# Designing a nanobody against a citrate lyase acyl carrier protein

The target, a citrate lyase acyl carrier protein from Sporomusaceae: MVLQTTAQAGTLESSDVMITVSPLPAGSGVEMELTSVVMKQYGEQIRSLMLEMLQEAQLTDVKLLVNDRGALECTLRARLTTALRRSCDEA

The starting binder, a nanobody (VHH): QVQLQESGGGSVQAGGSLRLSCVASGSTISGLFTDWYRQAPGKQRELVAGISIAGNINYGDFVKGRFTISRDNAKNTVYLQMDSLKPEDTAVYYCAALSLSSEDGPRRYWGHGTQVTVSS

Backbone model:
């Protein structure tokens, strides 16, 4: 399974995260841009979580835009999962 | 834990047909993205065909209408009908599943593969 299209999940409201996933050409690997209201304190942890989730799914050649507004780990997981499902399951 | 078992591989003359089957256990295939991949010796594994959870189907460019993916939810099985086979289709064919549920998080599962050999 590969990403079929750009897809998005979440909002920019407090305690949420907006995640956008886009396919990249074969061999590109993962590209991530992370912005967070808690960047200094939790930025590395958020980045590691996103990469771990892509690794577990064995998804590569993905551009990932993460705009975090203080989401809990469970919210981060849920939004990435939904964005990936939407990207892989084009209508 | 999802387990996948392929069957239906074998040897066939060019122009012939084979039907591969992949039986899943441990989860219902209607809730999974399911795919066929193939890998020839010395080559990278490549996507042959996939069915999304919603039933959307995609094929690798090299397929050009020769292969058809389908699923039978009652038998928890995904099929790959391969017609007009060419020697370059010789490879090990793998069934794969991707779970994208919010409860379990994203995970990919693989079968053991079945050999397809096409003689000229």
């Amino acid at each position: 399974m590969v990403l079929q299209t750009t897809a998005q999940a979440g909002t920019l409201e407090s305690s949420d995260v907006m995640i956008t996933v886009s396919p990249l050409p074969a061999g590109s690997g993962v590209e991530m841009e992370l912005t967070s209201v808690v960047m200094k304190q939790y930025g590395e942890q958020i980045r590691s979580l996103m990469l771990e989730m892509l690794q577990e799914a064995q998804l590569t050649d993905v551009k990932l835009l993460v705009n975090d507004r203080g989401a809990l780990e469970c919210t981060l997981r849920a939004r990435l999962t939904t964005a990936l499902r939407r990207s892989c399951d084009e209508a | 834990q999802v387990q996948l078992q392929e069957s239906g591989g074998g040897s066939v003359q060019a122009g012939g047909s084979l039907r591969l089957s992949c039986v899943a256990s441990g989860s219902t295939i209607s809730g999974l993205f399911t795919d066929w991949y193939r890998q020839a010796p010395g080559k990278q594994r490549e996507l042959v065909a996939g069915i999304s959870i919603a039933g959307n189907i995609n094929y690798g460019d090299f397929v050009k209408g020769r292969f058809t993916i389908s699923r039978d939810n009652a038998k928890n099985t995904v099929y790959l009908q391969m017609d007009s086979l060419k020697p370059e289709d010789t490879a090990v064919y793998y069934c794969a599943a991707l779970s994208l549920s919010s409860e379990d998080g994203p995970r990919r599962y693989w079968g053991h593969g079945t050999q397809v050999t096409v003689s000229s």

The site on the target combines helical residues (Met53, Glu56, Ala57, Thr81, Leu84, Arg85, Cys88 and Asp89) with loop residues, including Met1, Gln58 and Ala91. Numbering runs sequentially along each chain, without an antibody scheme. All structures and changes in binding here are computed predictions, not measurements.

Each variant is made from the running best, initially the starting nanobody, and compared with it. Substitutions are always in the binder.

## Phe33Leu/Ala54Ser/Leu100Thr

Problem: What does Phe33Leu/Ala54Ser/Leu100Thr, one substitution in each CDR, do?

Solution: The variant ranks far lower. Originally, Phe33 lies against target Met1, Arg85, Cys88 and Asp89, Leu100 meets target Leu84 and Arg85, and the Ala54 backbone hydrogen-bonds to target Asp89. Smaller side chains at 33 and 100 may cover less surface, but the variant cannot be placed reliably.

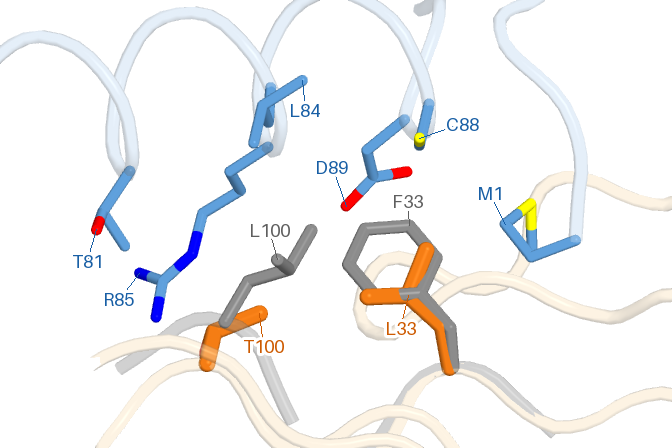
Phe33Leu/Leu100Thr laid onto the earlier pose, with old side chains gray, new ones orange and target residues, including Met1, Leu84 and Arg85, blue. These views use one predicted model apiece and draw its polar contacts as dashes; the text follows the consensus of the predictions, so the two can differ.

## Asn56Gly/Arg107Leu/Arg108His

Problem: How does Asn56Gly/Arg107Leu/Arg108His, in CDR2 and CDR3, fare?

Solution: Predicted affinity falls sharply. In the running best, Asn56 hydrogen-bonds to target Asp89, Arg107 forms a salt bridge with target Glu56, and Arg108 bonds to the backbone of target Met1 and Ala57. Losing these polar links is a plausible cause, though no dependable model shows what replaces them.

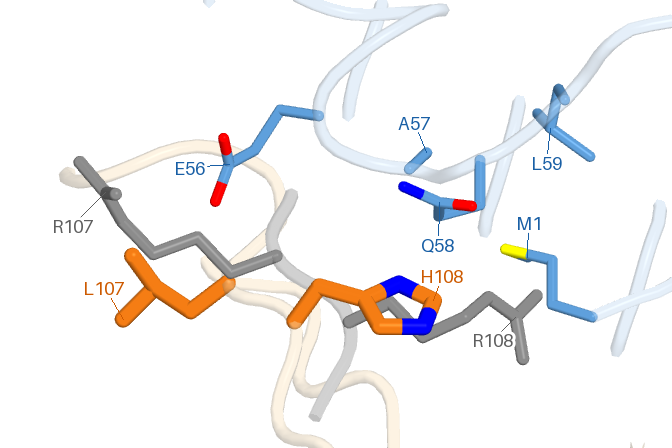
Arg107Leu/Arg108His beside target Met1, Glu56, Ala57 and Gln58.

## Ser52His/Ser102Thr

Problem: What follows when Ser52His/Ser102Thr enlarges two serines, in CDR2 and CDR3?

Solution: This variant ranks far lower. Ser52 sits against target Asp89 and hydrogen-bonds to it, whereas Ser102 only grazes target Thr81. A histidine ring may not fit where the small hydroxyl does, but the new arrangement is uncertain.

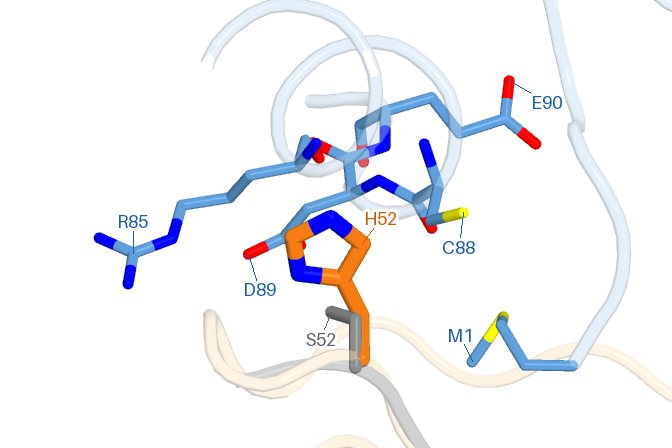
Ser52His laid onto the earlier pose, near target Arg85, Cys88 and Asp89.

## Ala54Ser/Ser102Asp

Problem: Ala54Ser/Ser102Asp adds a hydroxyl to CDR2 and a negative charge to CDR3. What happens?

Solution: Predicted affinity rises, and the variant becomes the running best. Ser54 keeps the backbone hydrogen bond to target Asp89 and adds another through its hydroxyl, a natural partner for a carboxylate. Asp102 gives up the light touch on target Thr81 and finds no lasting partner. Nearby, binder Asp104 gains a backbone hydrogen bond to target Arg77, and binder Pro106 shifts its packing from target Met53 and Ala57 to Thr81. Either substitution could be responsible.

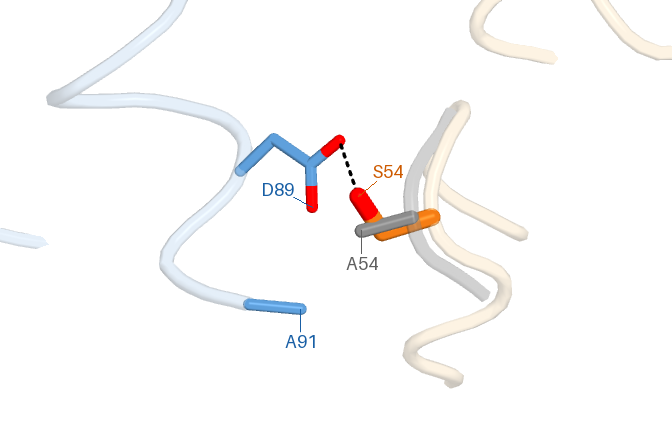
Ala54Ser with target Asp89 and Ala91.

## Phe33Trp/Gly105Ile

Problem: What is the effect of adding bulk to CDR1 and CDR3 with Phe33Trp/Gly105Ile?

Solution: It ranks far below the running best. Phe33 rests on target Met1, Cys88 and Asp89, while Gly105 skims target Met53 and Thr81. Crowding or lost glycine flexibility could be at fault, but there is no trustworthy pose to tell.

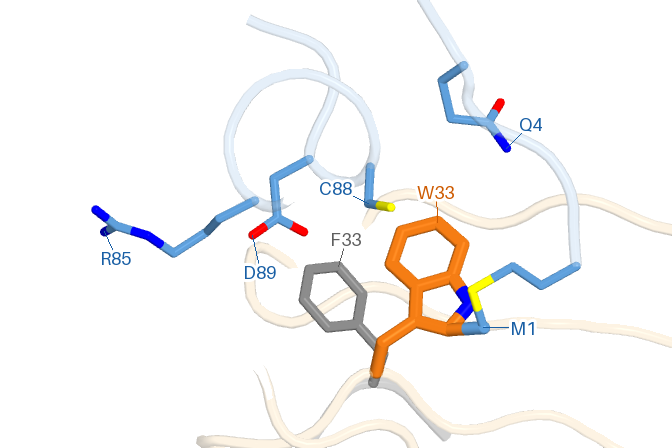
Phe33Trp among target Met1, Arg85, Cys88 and Asp89.

## Ile53Trp/Leu98Thr

Problem: Where does Ile53Trp/Leu98Thr, in CDR2 and CDR3, rank?

Solution: It ranks much lower. Trp53 presses on target Arg85 and Asp89, which Ile53 only brushes, and Thr98 meets target Met1 where Leu98 meets Ala57. Despite new contacts with target Val2, binder Asp35 loses its packing on target Met1, and binder Tyr37 its hydrogen bond to that residue. The added contacts seem not to repay those disturbed.

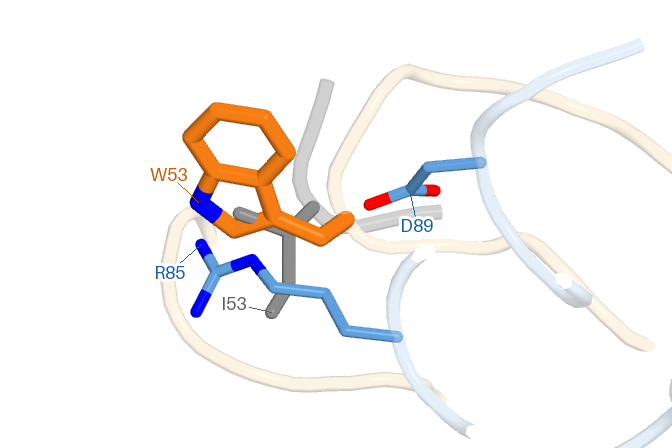
Ile53Trp beside target Arg85 and Asp89.

## Asn58Lys/Pro106Val/Arg108Ala

Problem: What comes of Asn58Lys/Pro106Val/Arg108Ala, with one substitution in CDR2 and two in CDR3?

Solution: The variant ranks higher, and all three substitutions carry forward. Val106 packs against both target Met53 and Thr81, where proline packs only on Thr81, so its branched hydrocarbon may suit this patch better. Lys58 lightly touches target Val2 and Gln4, while Asn58 has no steady partner. Ala108 keeps the backbone bond to target Glu56 but loses arginine's side-chain hydrogen bonds. Binder Phe33 and Leu100 also regain contact with target Arg85. This comparison alone credits no single substitution.

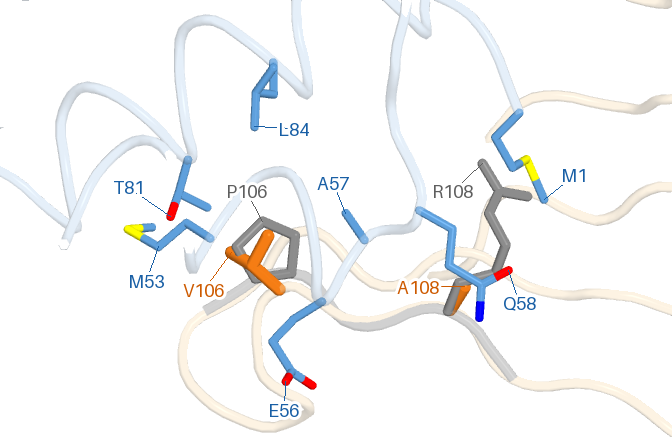
Pro106Val/Arg108Ala with target Met1, Met53, Glu56, Ala57 and Thr81.

## Phe33Gln/Ile53Val/Asn56Lys

Problem: How does the design respond to Phe33Gln/Ile53Val/Asn56Lys, in CDR1 and CDR2?

Solution: Predicted affinity falls steeply. The variant removes the ring lying on target Arg85, Cys88 and Asp89, trims a marginal contact at binder position 53, and replaces the asparagine bonded to the target's Asp89 backbone. Its own contacts cannot be modelled with confidence.

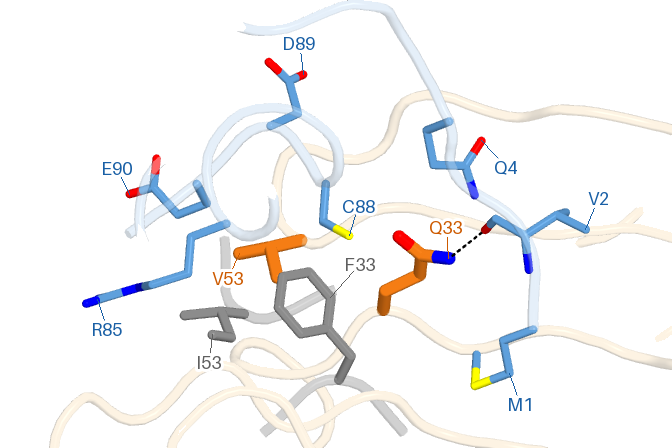
Phe33Gln/Ile53Val near target Met1, Arg85, Cys88 and Asp89.

## Ala108Arg

Problem: What does Ala108Arg, a return to the original CDR3 residue, do alone?

Solution: Predicted affinity rises, giving a new running best. Like alanine, Arg108 bonds backbone to backbone with target Glu56 and lies against Ala57 and Gln58. Its long side chain also donates hydrogen bonds to the backbone of target Met1 and Ala57, which probably explains the gain. Binder Phe33 and Asp35 recover contacts with target Met1, although binder Leu98 loses one. The earlier triple substitution thus appears to succeed despite Arg108Ala.

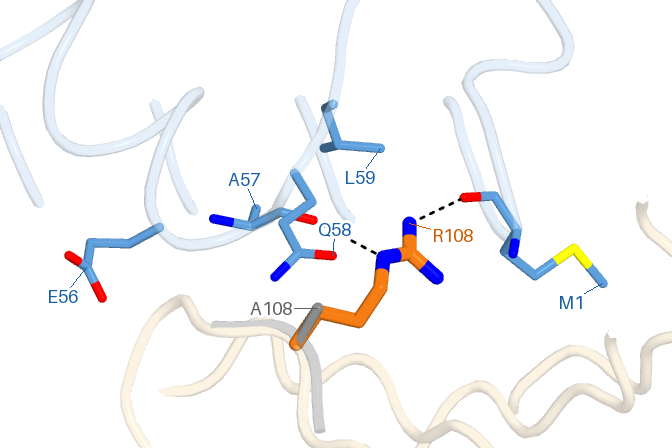
Ala108Arg beside target Met1, Glu56, Ala57 and Gln58.

## Leu100Pro/Arg107Gly

Problem: What happens when Leu100Pro/Arg107Gly alters CDR3?

Solution: The result ranks far lower. Leu100 covers target Leu84, Arg85 and Cys88 and makes a backbone hydrogen bond to Arg85. The variant adopts a different pose, with Pro100 on target Arg47 and Ser48, and Gly107 lacking even arginine's faint contact with target Glu56 and Ala57. Proline restricts a backbone and glycine loosens it, so either may reshape the loop.

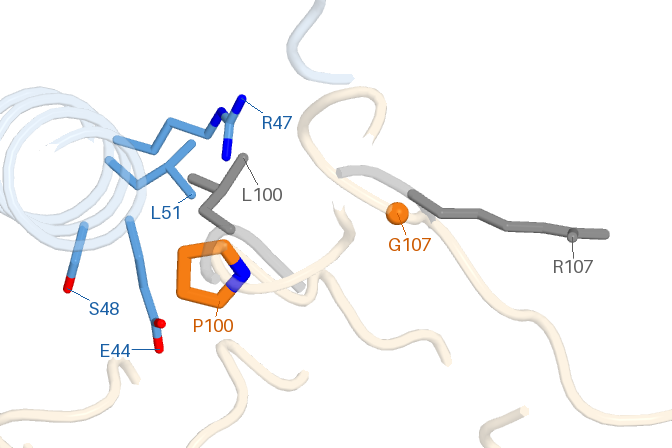
Leu100Pro/Arg107Gly near target Arg47 and Ser48, with the earlier binder laid onto the variant's pose.

## Ile53Val

Problem: Does Ile53Val, one carbon fewer in CDR2, matter?

Solution: Predicted affinity is essentially unchanged, and the running best keeps isoleucine. Ile53 leans on target Arg85 and bonds through its backbone to target Asp89, while Val53 merely grazes Asp89. Those contacts apparently contribute little.

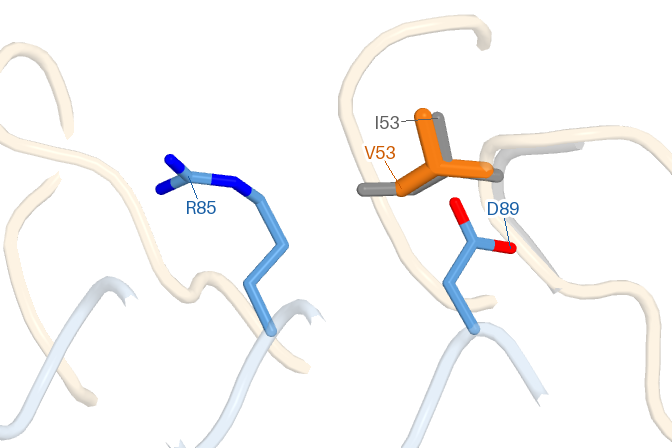
Ile53Val with target Arg85 and Asp89.

## Val106Tyr

Problem: How does Val106Tyr, which puts an aromatic ring in CDR3, fare?

Solution: Predicted affinity falls a long way. Tyr106 keeps valine's contacts with target Met53 and Thr81, adds Glu56 and Ala57, and hydrogen-bonds to the Met53 backbone. However, binder Ile53 loses its packing on target Arg85, and binder Leu100 loses its bond to target Arg85 and its contact with Cys88. The large ring may lever these residues away.

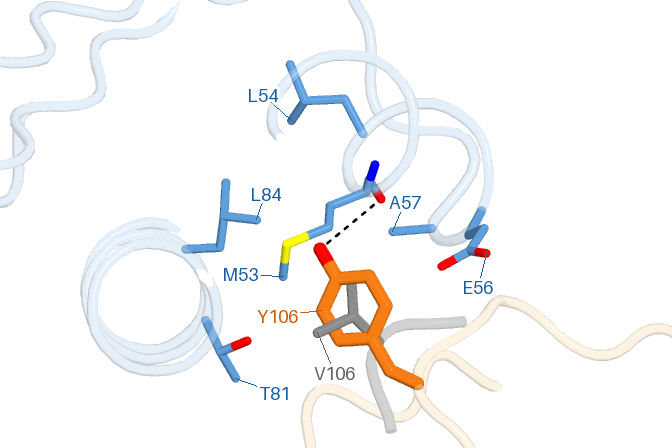
Val106Tyr among target Met53, Glu56, Ala57 and Thr81.

## Phe33Asp/Ile53Phe

Problem: What does Phe33Asp/Ile53Phe, an acid in CDR1 and a ring in CDR2, bring?

Solution: It ranks much lower. Both original residues contact target Arg85 and Asp89, and no reliable pose emerges for their replacements. Asp33 might be repelled by target Asp89, or Phe53 might be too bulky.

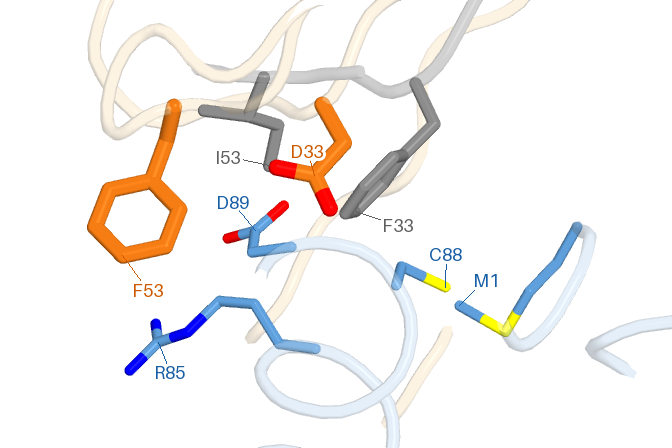
Phe33Asp/Ile53Phe near target Met1, Arg85, Cys88 and Asp89.

## Phe33Leu

Problem: What does Phe33Leu in CDR1 do by itself?

Solution: Predicted affinity falls. Leu33 retains target Met1 and Cys88 but no longer reaches Arg85 or Asp89, and binder Asn56 loses its hold on target Asp89 and Ala91. Hydrophobicity alone seems insufficient, as the flat phenyl ring spans more of this surface.

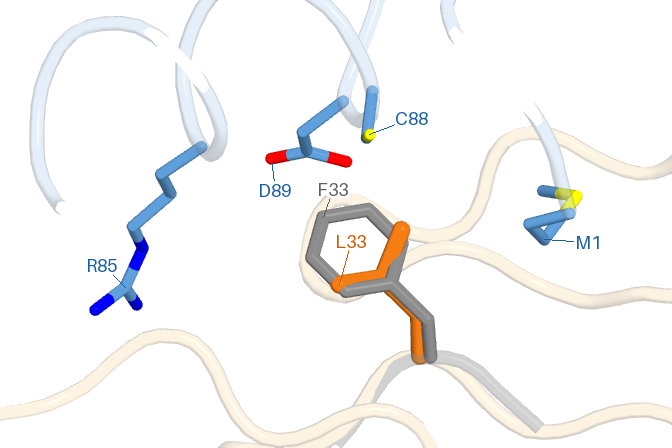
Phe33Leu with target Met1, Arg85, Cys88 and Asp89.

## Val106Thr

Problem: Val106Thr swaps a methyl for a hydroxyl in CDR3. Where does it rank?

Solution: It ranks lower than the running best. Thr106 still meets target Met53, but a hydrogen bond to target Thr81 replaces valine's packing there. Since the two side chains are similarly shaped, the bond may not repay the cost of stripping water from the hydroxyl.

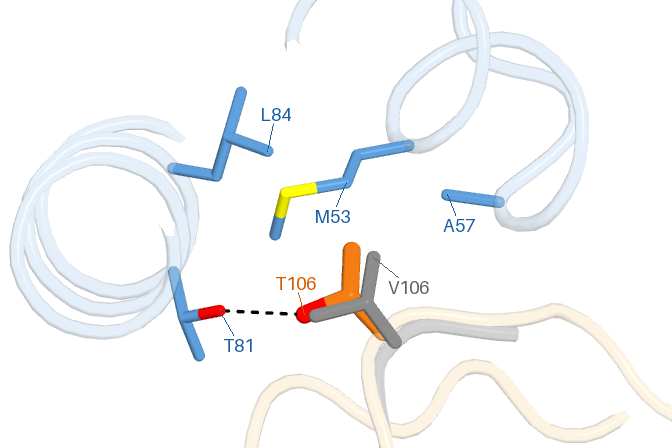
Val106Thr beside target Met53, Ala57, Thr81 and Leu84.

## Phe33Lys/Gly50Tyr

Problem: What results from Phe33Lys/Gly50Tyr, in CDR1 and CDR2?

Solution: There is a large fall in predicted affinity. Lys33 leaves phenylalanine's patch for target Val2. Tyr50 hydrogen-bonds to target Gln4, whereas Gly50 just brushes target Met1, and binder Asp35 loses its contacts with Met1. Both the missing ring and the added bulk at 50 could contribute.

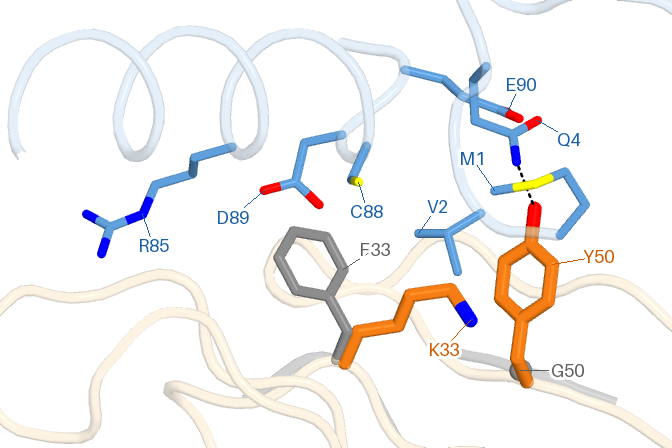
Phe33Lys/Gly50Tyr near target Met1, Val2, Gln4 and Arg85.

## The final design: Ala54Ser/Asn58Lys/Ser102Asp/Pro106Val

The overall best ranks far higher than the start, and its interface is predicted with confidence.

Its sequence: QVQLQESGGGSVQAGGSLRLSCVASGSTISGLFTDWYRQAPGKQRELVAGISISGNIKYGDFVKGRFTISRDNAKNTVYLQMDSLKPEDTAVYYCAALSLSDEDGVRRYWGHGTQVTVSS

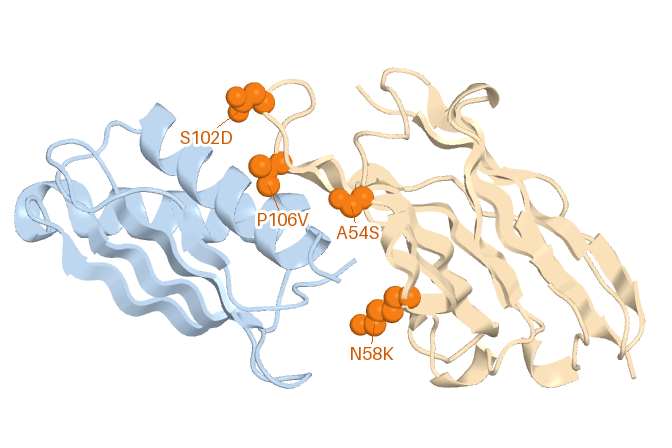
The whole final complex, with the target pale blue, the binder pale orange and side chains that differ from the start as orange spheres.

## What this target wants

The clearest lessons come from single substitutions in the binder. The predictions favor phenylalanine at 33, spanning target Met1, Arg85, Cys88 and Asp89; compact, nonpolar valine at 106, against target Met53 and Thr81; and arginine at 108, hydrogen-bonding to the target's backbone. Position 53 accepts isoleucine or valine.

With less direct evidence, they favor small polar side chains at binder positions 52, 54 and 56 around target Asp89, and leucines at 98 and 100 against the helices. Binder Asp35, Tyr37 and Trp110, never varied, supply hydrogen bonds to target Met1 or Gln58.

The predictions argue against replacing Phe33, putting bulk or polarity at 106, and pairing proline at 100 with glycine at 107. They also disfavor gaining new contacts at the expense of established ones around target Met1 and Arg85.